# Tuning a nanobody against an AbrB/MazE/SpoVT family protein

The target is an AbrB/MazE/SpoVT family DNA-binding domain-containing protein from Microbacterium.

Target sequence: MSGLLVHGPRMIGARRQLSIPRRVLVSAGIEVPGRVRFEVAEGVVCVRRAEEGEEGAQMVSKVGQLVTPPWVMQTLGVGVGGAIYARPRADAVVEVLAGSRLQFELEGAA

Starting nanobody, numbered sequentially: QVQLQESGGGLVQPGGSLRLSCAASGTISNFDDAGWYRQAPGKERELVASILDGGDTLYAESVEGRFTISRDNVKNTLYLQMNSLKPEDTAMYYCRDFDTDSWGQGTQVTVSS

Predicted complex (target, then binder):
């Protein structure tokens, strides 16, 4: 079966803005504009669809722009201008990866 | 605006198979970024499979390993092969072209003994 495709790099802006392409979000099951939240699942930072009223939720714009909570950069080990990648997963989840994590995964699989 | 039409639904016994097709009419749709959704009575519409330009595919956990999304760029048709069908798969199935944000009108799949 096909593998998981990563999309990027994308750079975190000075006000922690991050853009994930609409096609990536929709393919995972996240409609845009819509409500999402960041969380850690199985050791990986993810963006997932959020319910209305859910604590920690934010709006992602129709073009895929959102704001990373401060803990996200710390967890990923990247700062402003740092490169990140998006990896869609079904069931309304998109993983957010630093390049170092992606390189580790590729070397481990080889 | 692209008009999409699904076909291939029907009544099938548990364990059976169906192949859904989605054809575009009138305008250019090549299903570069596209998906299949389903909606059971009383439930919200959910994405069951998607395919992106470059060929990467994603599946909802409930259908992974049983359903296969594909497209034929010559016929301009999106497909959903559904194997090992279960009563829980009973729903109206819709195709969607993500780029045009177009939906089909749906085809009913009913799985019962």
């Amino acid at each position: 079966m096909s593998g998981l495709l990563v999309h990027g790099p994308r750079m975190i802006g000075a006000r922690r803005q991050l853009s994930i392409p609409r096609r990536v979000l929709v393919s995972a099951g996240i409609e845009v504009p819509g409500r999402v939240r960041f969380e850690v699942a199985e050791g990986v930072v993810c963006v997932r669809r959020a319910e209305e009223g859910e604590e920690g939720a934010q709006m992602v714009s129709k073009v895929g722009q959102l704001v990373t909570p401060p803990w996200v950069m710390q967890t990923l080990g990247v700062g402003v201008g740092g490169a990140i990648y998006a990896r869609p997963r079904a069931d309304a989840v998109v993983e957010v990866l630093a390049g170092s994590r992606l390189q580790f995964e590729l070397e481990g699989a080889a | 605006q692209v008009q999409l039409q699904e076909s291939g639904g029907g009544l099938v016994q548990p364990g059976g198979s169906l192949r859904l097709s989605c054809a575009a009419s009138g305008t250019i749709s090549n299903f570069d970024d596209a998906g299949w959704y389903r909606q059971a009575p009383g439930k919200e519409r959910e994405l069951v499979a998607s395919i992106l330009d470059g060929g990467d595919t994603l599946y909802a956990e409930s259908v992974e390993g049983r359903f296969t999304i594909s497209r034929d760029n010559v016929k301009n048709t999106l497909y959903l092969q559904m194997n090992s069908l279960k009563p829980e798969d009973t729903a109206m199935y819709y195709c969607r072209d993500f780029d045009t944000d177009s939906w089909g009108q749906g085809t009913q799949v009913t799985v019962s003994s």

Every structure and binding outcome here is a prediction from a modeled interface, not a measurement.

## Step 1: Arg96Tyr

I'm tempted to drop Arg96Tyr from the panel. Would that mean missing a better binder?

Prediction: No, drop it; binding declines sharply. The binder's Arg96, in CDR3, forms a salt bridge with target Glu31, despite sitting near the like-charged Arg22. Neutral tyrosine cannot supply that bridge, which may be why the variant has no reliable pose.

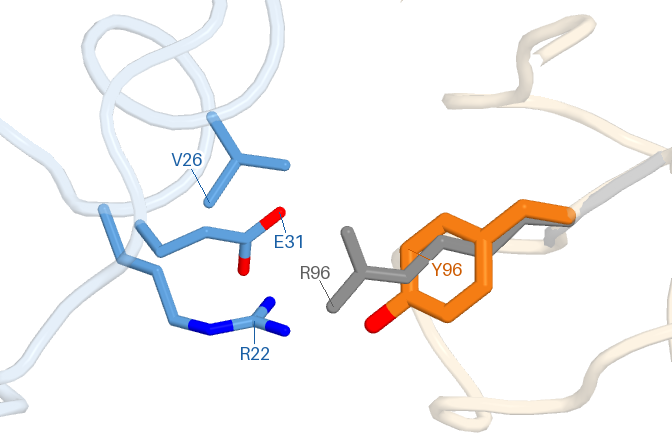
Arg96Tyr overlaid on the parent pose near Arg22, Val26 and Glu31, with the old side chain gray, the new one orange and target residues blue. Dashes in these pictures mark polar contacts in a single prediction; the text goes by what most predictions agree on, which may be fewer bonds.

## Step 2: Asp33Trp and Arg96Tyr

Should Asp33Trp with Arg96Tyr be avoided?

Prediction: Yes, binding drops steeply. Tryptophan removes the salt bridge from CDR1's Asp33 to target Arg23, and the pose is again uncertain. Arg96Tyr is damaging alone, so this says little about tryptophan.

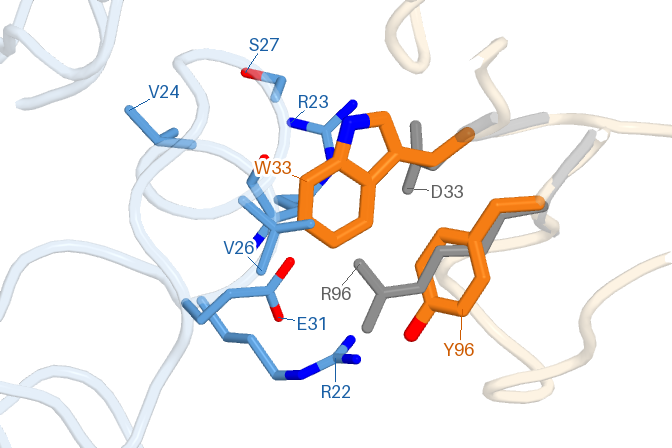
Asp33Trp and Arg96Tyr overlaid on the parent pose near target Arg22, Arg23 and Glu31.

## Step 3: Asp56Leu, Tyr59Ser and Phe98Tyr

Tell me whether combining Asp56Leu, Tyr59Ser and Phe98Tyr affects binding.

Prediction: It seems to: binding weakens greatly. In CDR2, Asp56 hydrogen-bonds to the backbone of target Leu5, which leucine's side chain cannot do, while Tyr59 only grazes Ala90. CDR3's Phe98 rests against target Val26 and Ser27, where an added hydroxyl may fit poorly. The variant's pose is too uncertain to assign blame.

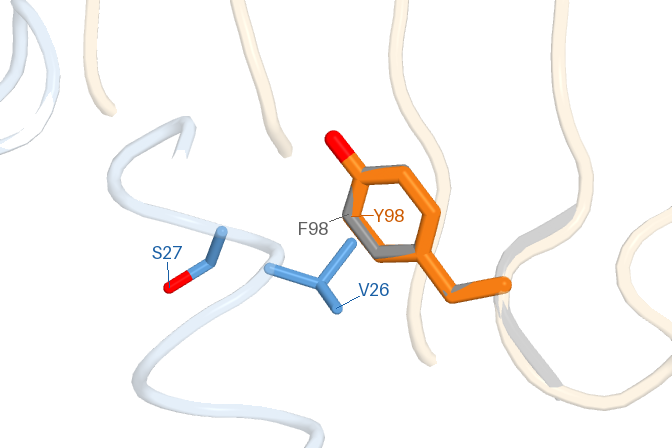
Phe98Tyr overlaid on the parent pose beside target Val26 and Ser27.

## Step 4: Leu52Lys and Leu58Met

Might the Leu52Lys, Leu58Met variant be expected to bind more poorly?

Prediction: Yes, much poorer binding is expected. These CDR2 leucines lie against target Ser27 and Pro88, respectively. Lysine brings positive charge toward an arginine-bearing helix, and methionine is more flexible than leucine. Either could hurt, but no dependable pose emerges.

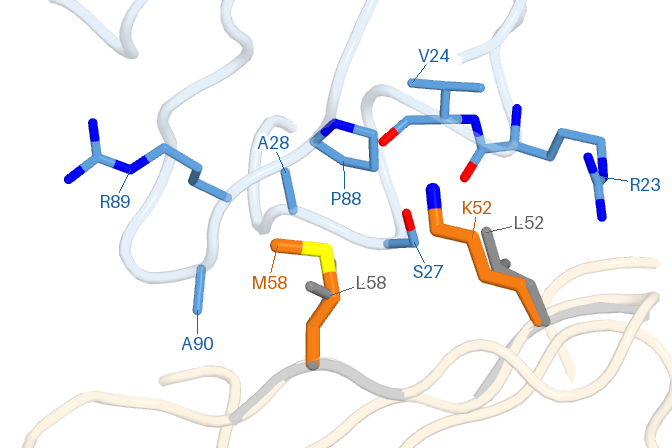
Leu52Lys and Leu58Met overlaid on the parent pose near target Arg23, Ser27 and Pro88.

## Step 5: Gly55Ser and Phe98Leu

Would dropping Gly55Ser with Phe98Leu mean missing a better binder?

Prediction: No, drop it; binding declines. Gly55 in CDR2 has no lasting target contact, and leucine offers target Val26 and Ser27 less surface than Phe98 does. With the pose unresolved, the cause is unclear.

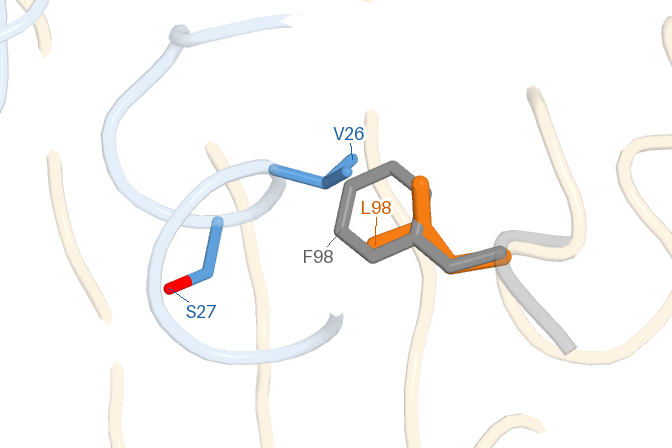
Phe98Leu overlaid on the parent pose beside target Val26 and Ser27.

## Step 6: Leu58Met and Phe98Leu

Should Leu58Met with Phe98Leu be avoided?

Prediction: Yes, binding falls a long way. Both swaps stay hydrophobic but reshape side chains that meet the target, at Pro88 and at Val26 and Ser27. The model cannot place this variant reliably, and neither swap is isolated.

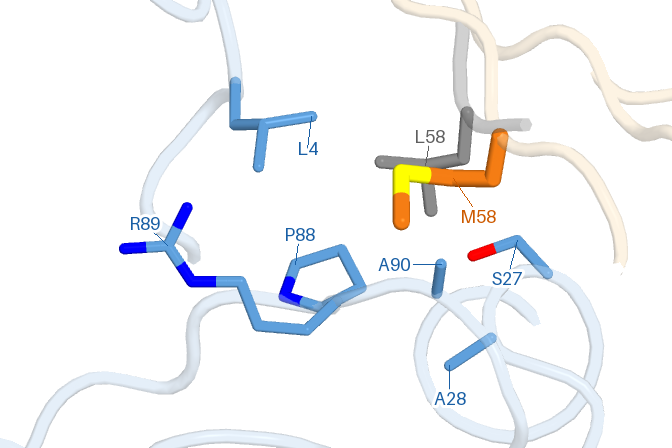
Leu58Met near target Pro88, Arg89 and Ala90.

## Step 7: Asp33Tyr

Does Asp33Tyr affect how the nanobody binds?

Prediction: It seems to: binding improves. Tyrosine gives up the salt bridge to target Arg23 but still lies against it, as aromatic rings often do with arginine. The binder's framework Leu47 now meets Gly29, and its Leu58 reaches Leu5. Broader packing apparently outweighs the lost charge pair. This becomes the parent sequence.

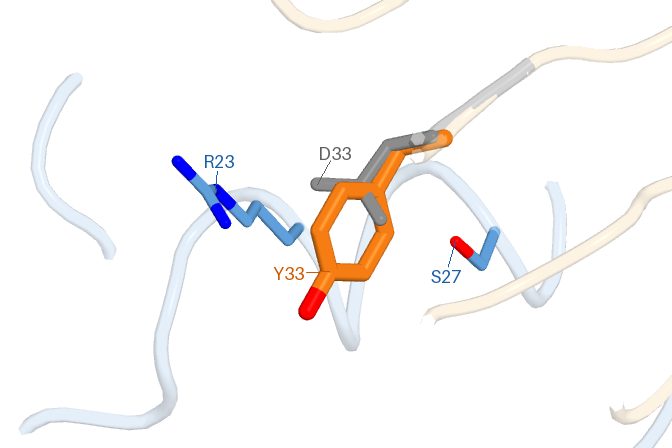
Asp33Tyr beside target Arg23 and Ser27.

## Step 8: Asp56Pro, Tyr59Ser and Phe98Leu

Might Asp56Pro, Tyr59Ser and Phe98Leu together bind more poorly?

Prediction: No; they should bind better. Pro56 still touches target Leu5 and may stiffen CDR2, while Ser59 remains peripheral. Leu98 keeps the backbone hydrogen bond to target Arg22 and the packing against Val26 and Ser27.

Elsewhere, the binder's Asp101 gains a salt bridge to Arg22, its Leu47 meets Ala28 and its Leu52 meets Pro88. Phe98Leu also appears in earlier losing combinations, so context seems to matter. All three swaps carry forward, with shared credit.

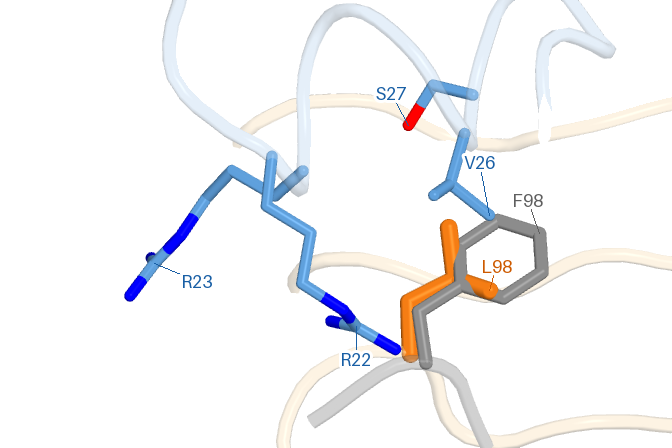
Phe98Leu among target Arg22, Arg23, Val26 and Ser27.

## Step 9: Tyr33Ala and Gly55Phe

I'm tempted to skip Tyr33Ala with Gly55Phe. Would I miss a better binder?

Prediction: Yes, keep it; it binds better. Ala33 only skims target Arg23, but Phe55 spreads across Leu5, Val6, His7 and Pro88, a largely nonpolar patch that glycine left unused.

The binder's Leu52 trades Pro88 for Arg23 and Val24, and its Pro56 reaches Ser2, while Leu47 leaves Ala28 and Leu58 leaves Leu5. The new ring plausibly drives the gain, though neither swap is tested alone. Both join the parent sequence.

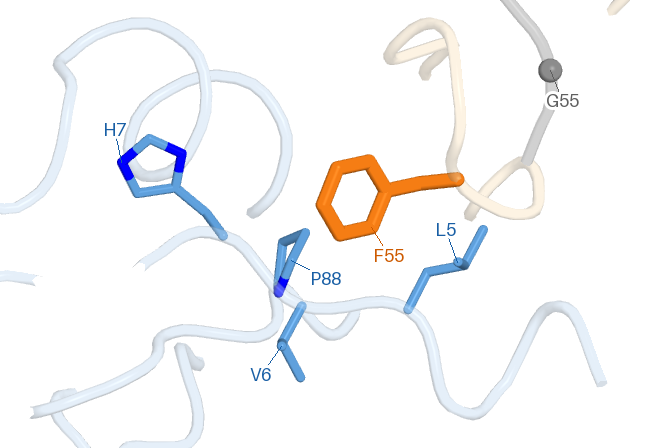
Gly55Phe against target Leu5, Val6, His7 and Pro88, with the old binder overlaid on the new pose.

## Step 10: Phe55Tyr and Ser59Gly

Should Phe55Tyr with Ser59Gly be avoided?

Prediction: Yes, binding drops heavily. Tyr55 retains only Leu5 from the target patch, and the binder's Pro56 and Leu58 lose Ser2 and Pro88. A new salt bridge from binder Asp53 to Arg23 does not compensate. The hydroxyl may suit the patch poorly, or Gly59 may loosen the backbone.

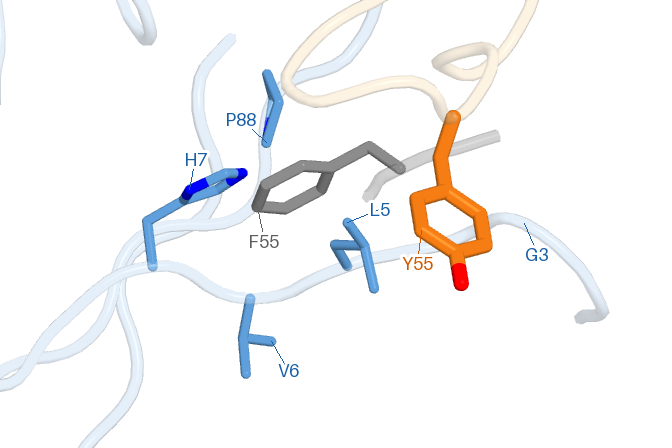
Phe55Tyr near target Leu5, Val6, His7 and Pro88.

## Step 11: Ser50Thr and Ser59Ile

Tell me whether Ser50Thr with Ser59Ile affects binding.

Prediction: It seems to: binding weakens substantially. Like serine, CDR2's Thr50 touches target Ser27 and hydrogen-bonds to its backbone, and Ile59 still just brushes Ala90. Only binder Pro56's contact with Ser2 disappears, so the contacts hardly explain a loss this large.

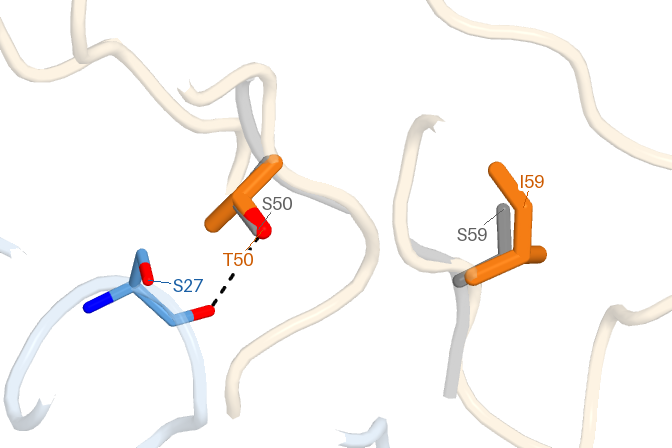
Ser50Thr and Ser59Ile, with target Ser27.

## Step 12: Asp32Tyr and Asp99Glu

Might Asp32Tyr with Asp99Glu be expected to bind more poorly?

Prediction: Yes, far more poorly. CDR3's Asp99 forms a salt bridge with target Arg23, which the longer glutamate scarcely contacts. Tyr32 loses CDR1 Asp32's faint contact with that arginine, the pose shifts, and binder Pro56 leaves Ser2. Placement of the charge probably matters as much as its sign.

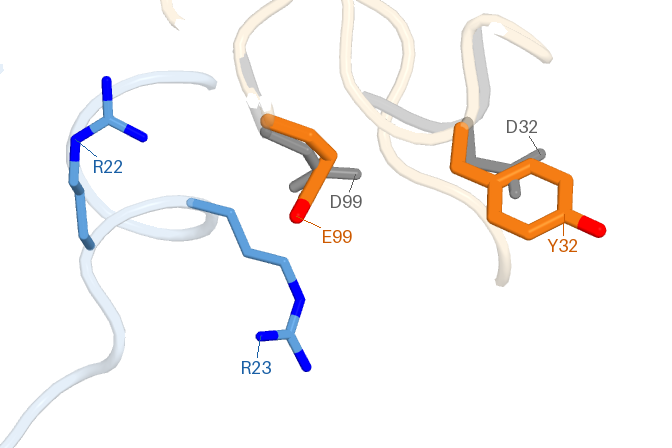
Asp32Tyr and Asp99Glu near target Arg22 and Arg23.

## Step 13: Ala33Gln, Arg96Leu and Asp99Gln

Would dropping the Ala33Gln, Arg96Leu, Asp99Gln variant mean missing a better binder?

Prediction: No, drop it; binding declines steeply. Gln33 adds bulk near target Arg23, while the other swaps remove the charges paired with Glu31 and Arg23. Losing those bridges is a likely cause, though there is no trustworthy pose to confirm it.

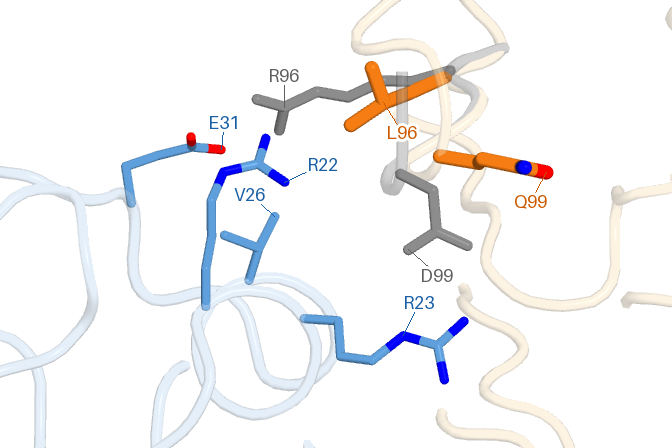
Arg96Leu and Asp99Gln overlaid on the parent pose near target Arg22, Arg23 and Glu31.

## Step 14: Pro56Leu, Ser59Tyr and Leu98Phe

Should the combination of Pro56Leu, Ser59Tyr and Leu98Phe be avoided?

Prediction: Yes, binding drops. Phe98 makes the same contacts as leucine and Tyr59 stays marginal, but Leu56 meets target Leu5 instead of Ser2. The binder's Phe55 comes away from Val6, His7 and Pro88, even as its Leu52 gains His7 and its Asp53 pairs with Arg23. Proline may have been holding the neighboring ring in place.

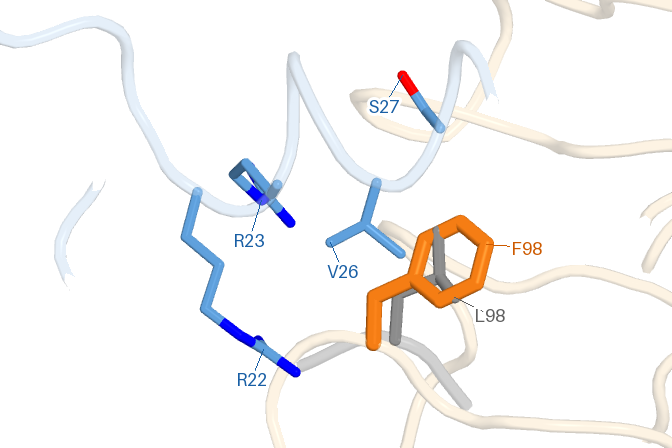
Leu98Phe among target Arg22, Arg23, Val26 and Ser27.

## Step 15: Thr57Pro

Does Thr57Pro affect how the nanobody binds?

Prediction: It doesn't appear to. Neither residue makes sustained target contact at this CDR2 position, which probably explains the tolerance. The parent sequence keeps threonine.

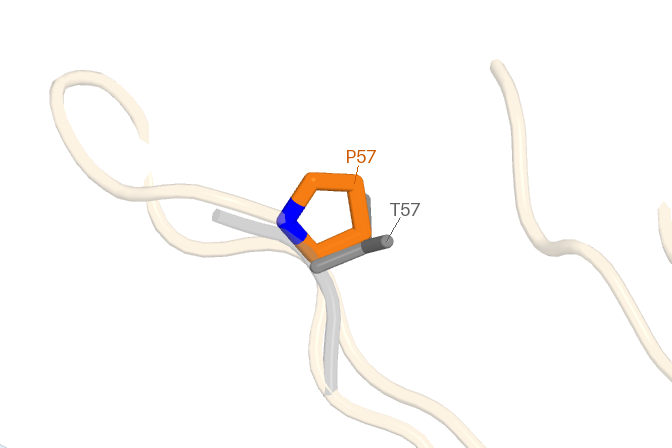
Thr57Pro, with no target residue close enough to draw.

## Step 16: Ser50Tyr, Gly54Leu and Leu58Tyr

Might Ser50Tyr, Gly54Leu and Leu58Tyr together bind more poorly?

Prediction: Yes, much poorer binding is expected. The nanobody adopts a different pose. Tyr50 abandons target Ser27 for Leu106 and a hydrogen bond to Glu107, and Leu54 meets Pro9 where glycine grazed Leu5. Tyr58 loses leucine's contacts with Pro88, Arg89 and Ala90. The added bulk probably cannot fit the original site.

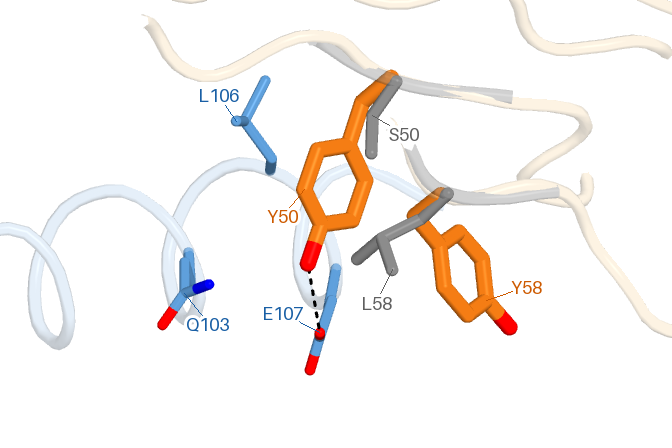
Ser50Tyr and Leu58Tyr with target Gln103, Leu106 and Glu107, the old binder overlaid on the new pose.

## What this target wants

The best design comes from step 9 and carries Asp33Ala, Gly55Phe, Asp56Pro, Tyr59Ser and Phe98Leu. It is predicted to bind far better than the start, with a confidently modeled interface.

Final sequence: QVQLQESGGGLVQPGGSLRLSCAASGTISNFDAAGWYRQAPGKERELVASILDGFPTLSAESVEGRFTISRDNVKNTLYLQMNSLKPEDTAMYYCRDLDTDSWGQGTQVTVSS

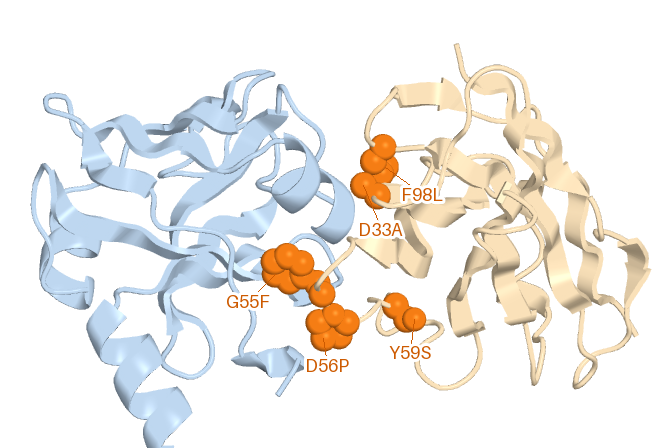
The final complex, with the target pale blue, the binder pale orange and side chains that differ from the start as orange spheres.

The predictions favor nonpolar packing from CDR2: Phe55 on the target's Leu5, Val6, His7 and Pro88, Pro56 beside it, Leu52 along the Arg23 to Ser27 helix, and Leu58 on the Pro88 to Ala90 strand. A small Ser50 hydrogen-bonds to target Ser27's backbone.

In CDR3, they favor Leu98 against target Val26 and Ser27, flanked by matched charges: Arg96 for Glu31, Asp99 for Arg23 and Asp101 for Arg22. Binder position 33 needs no acid, and position 57 tolerates proline.

The models argue against removing Arg96. Mostly on evidence from combined swaps, they also discourage altering Asp99, enlarging Ser50, replacing Leu52 or Leu58, and adding a hydroxyl to Phe55.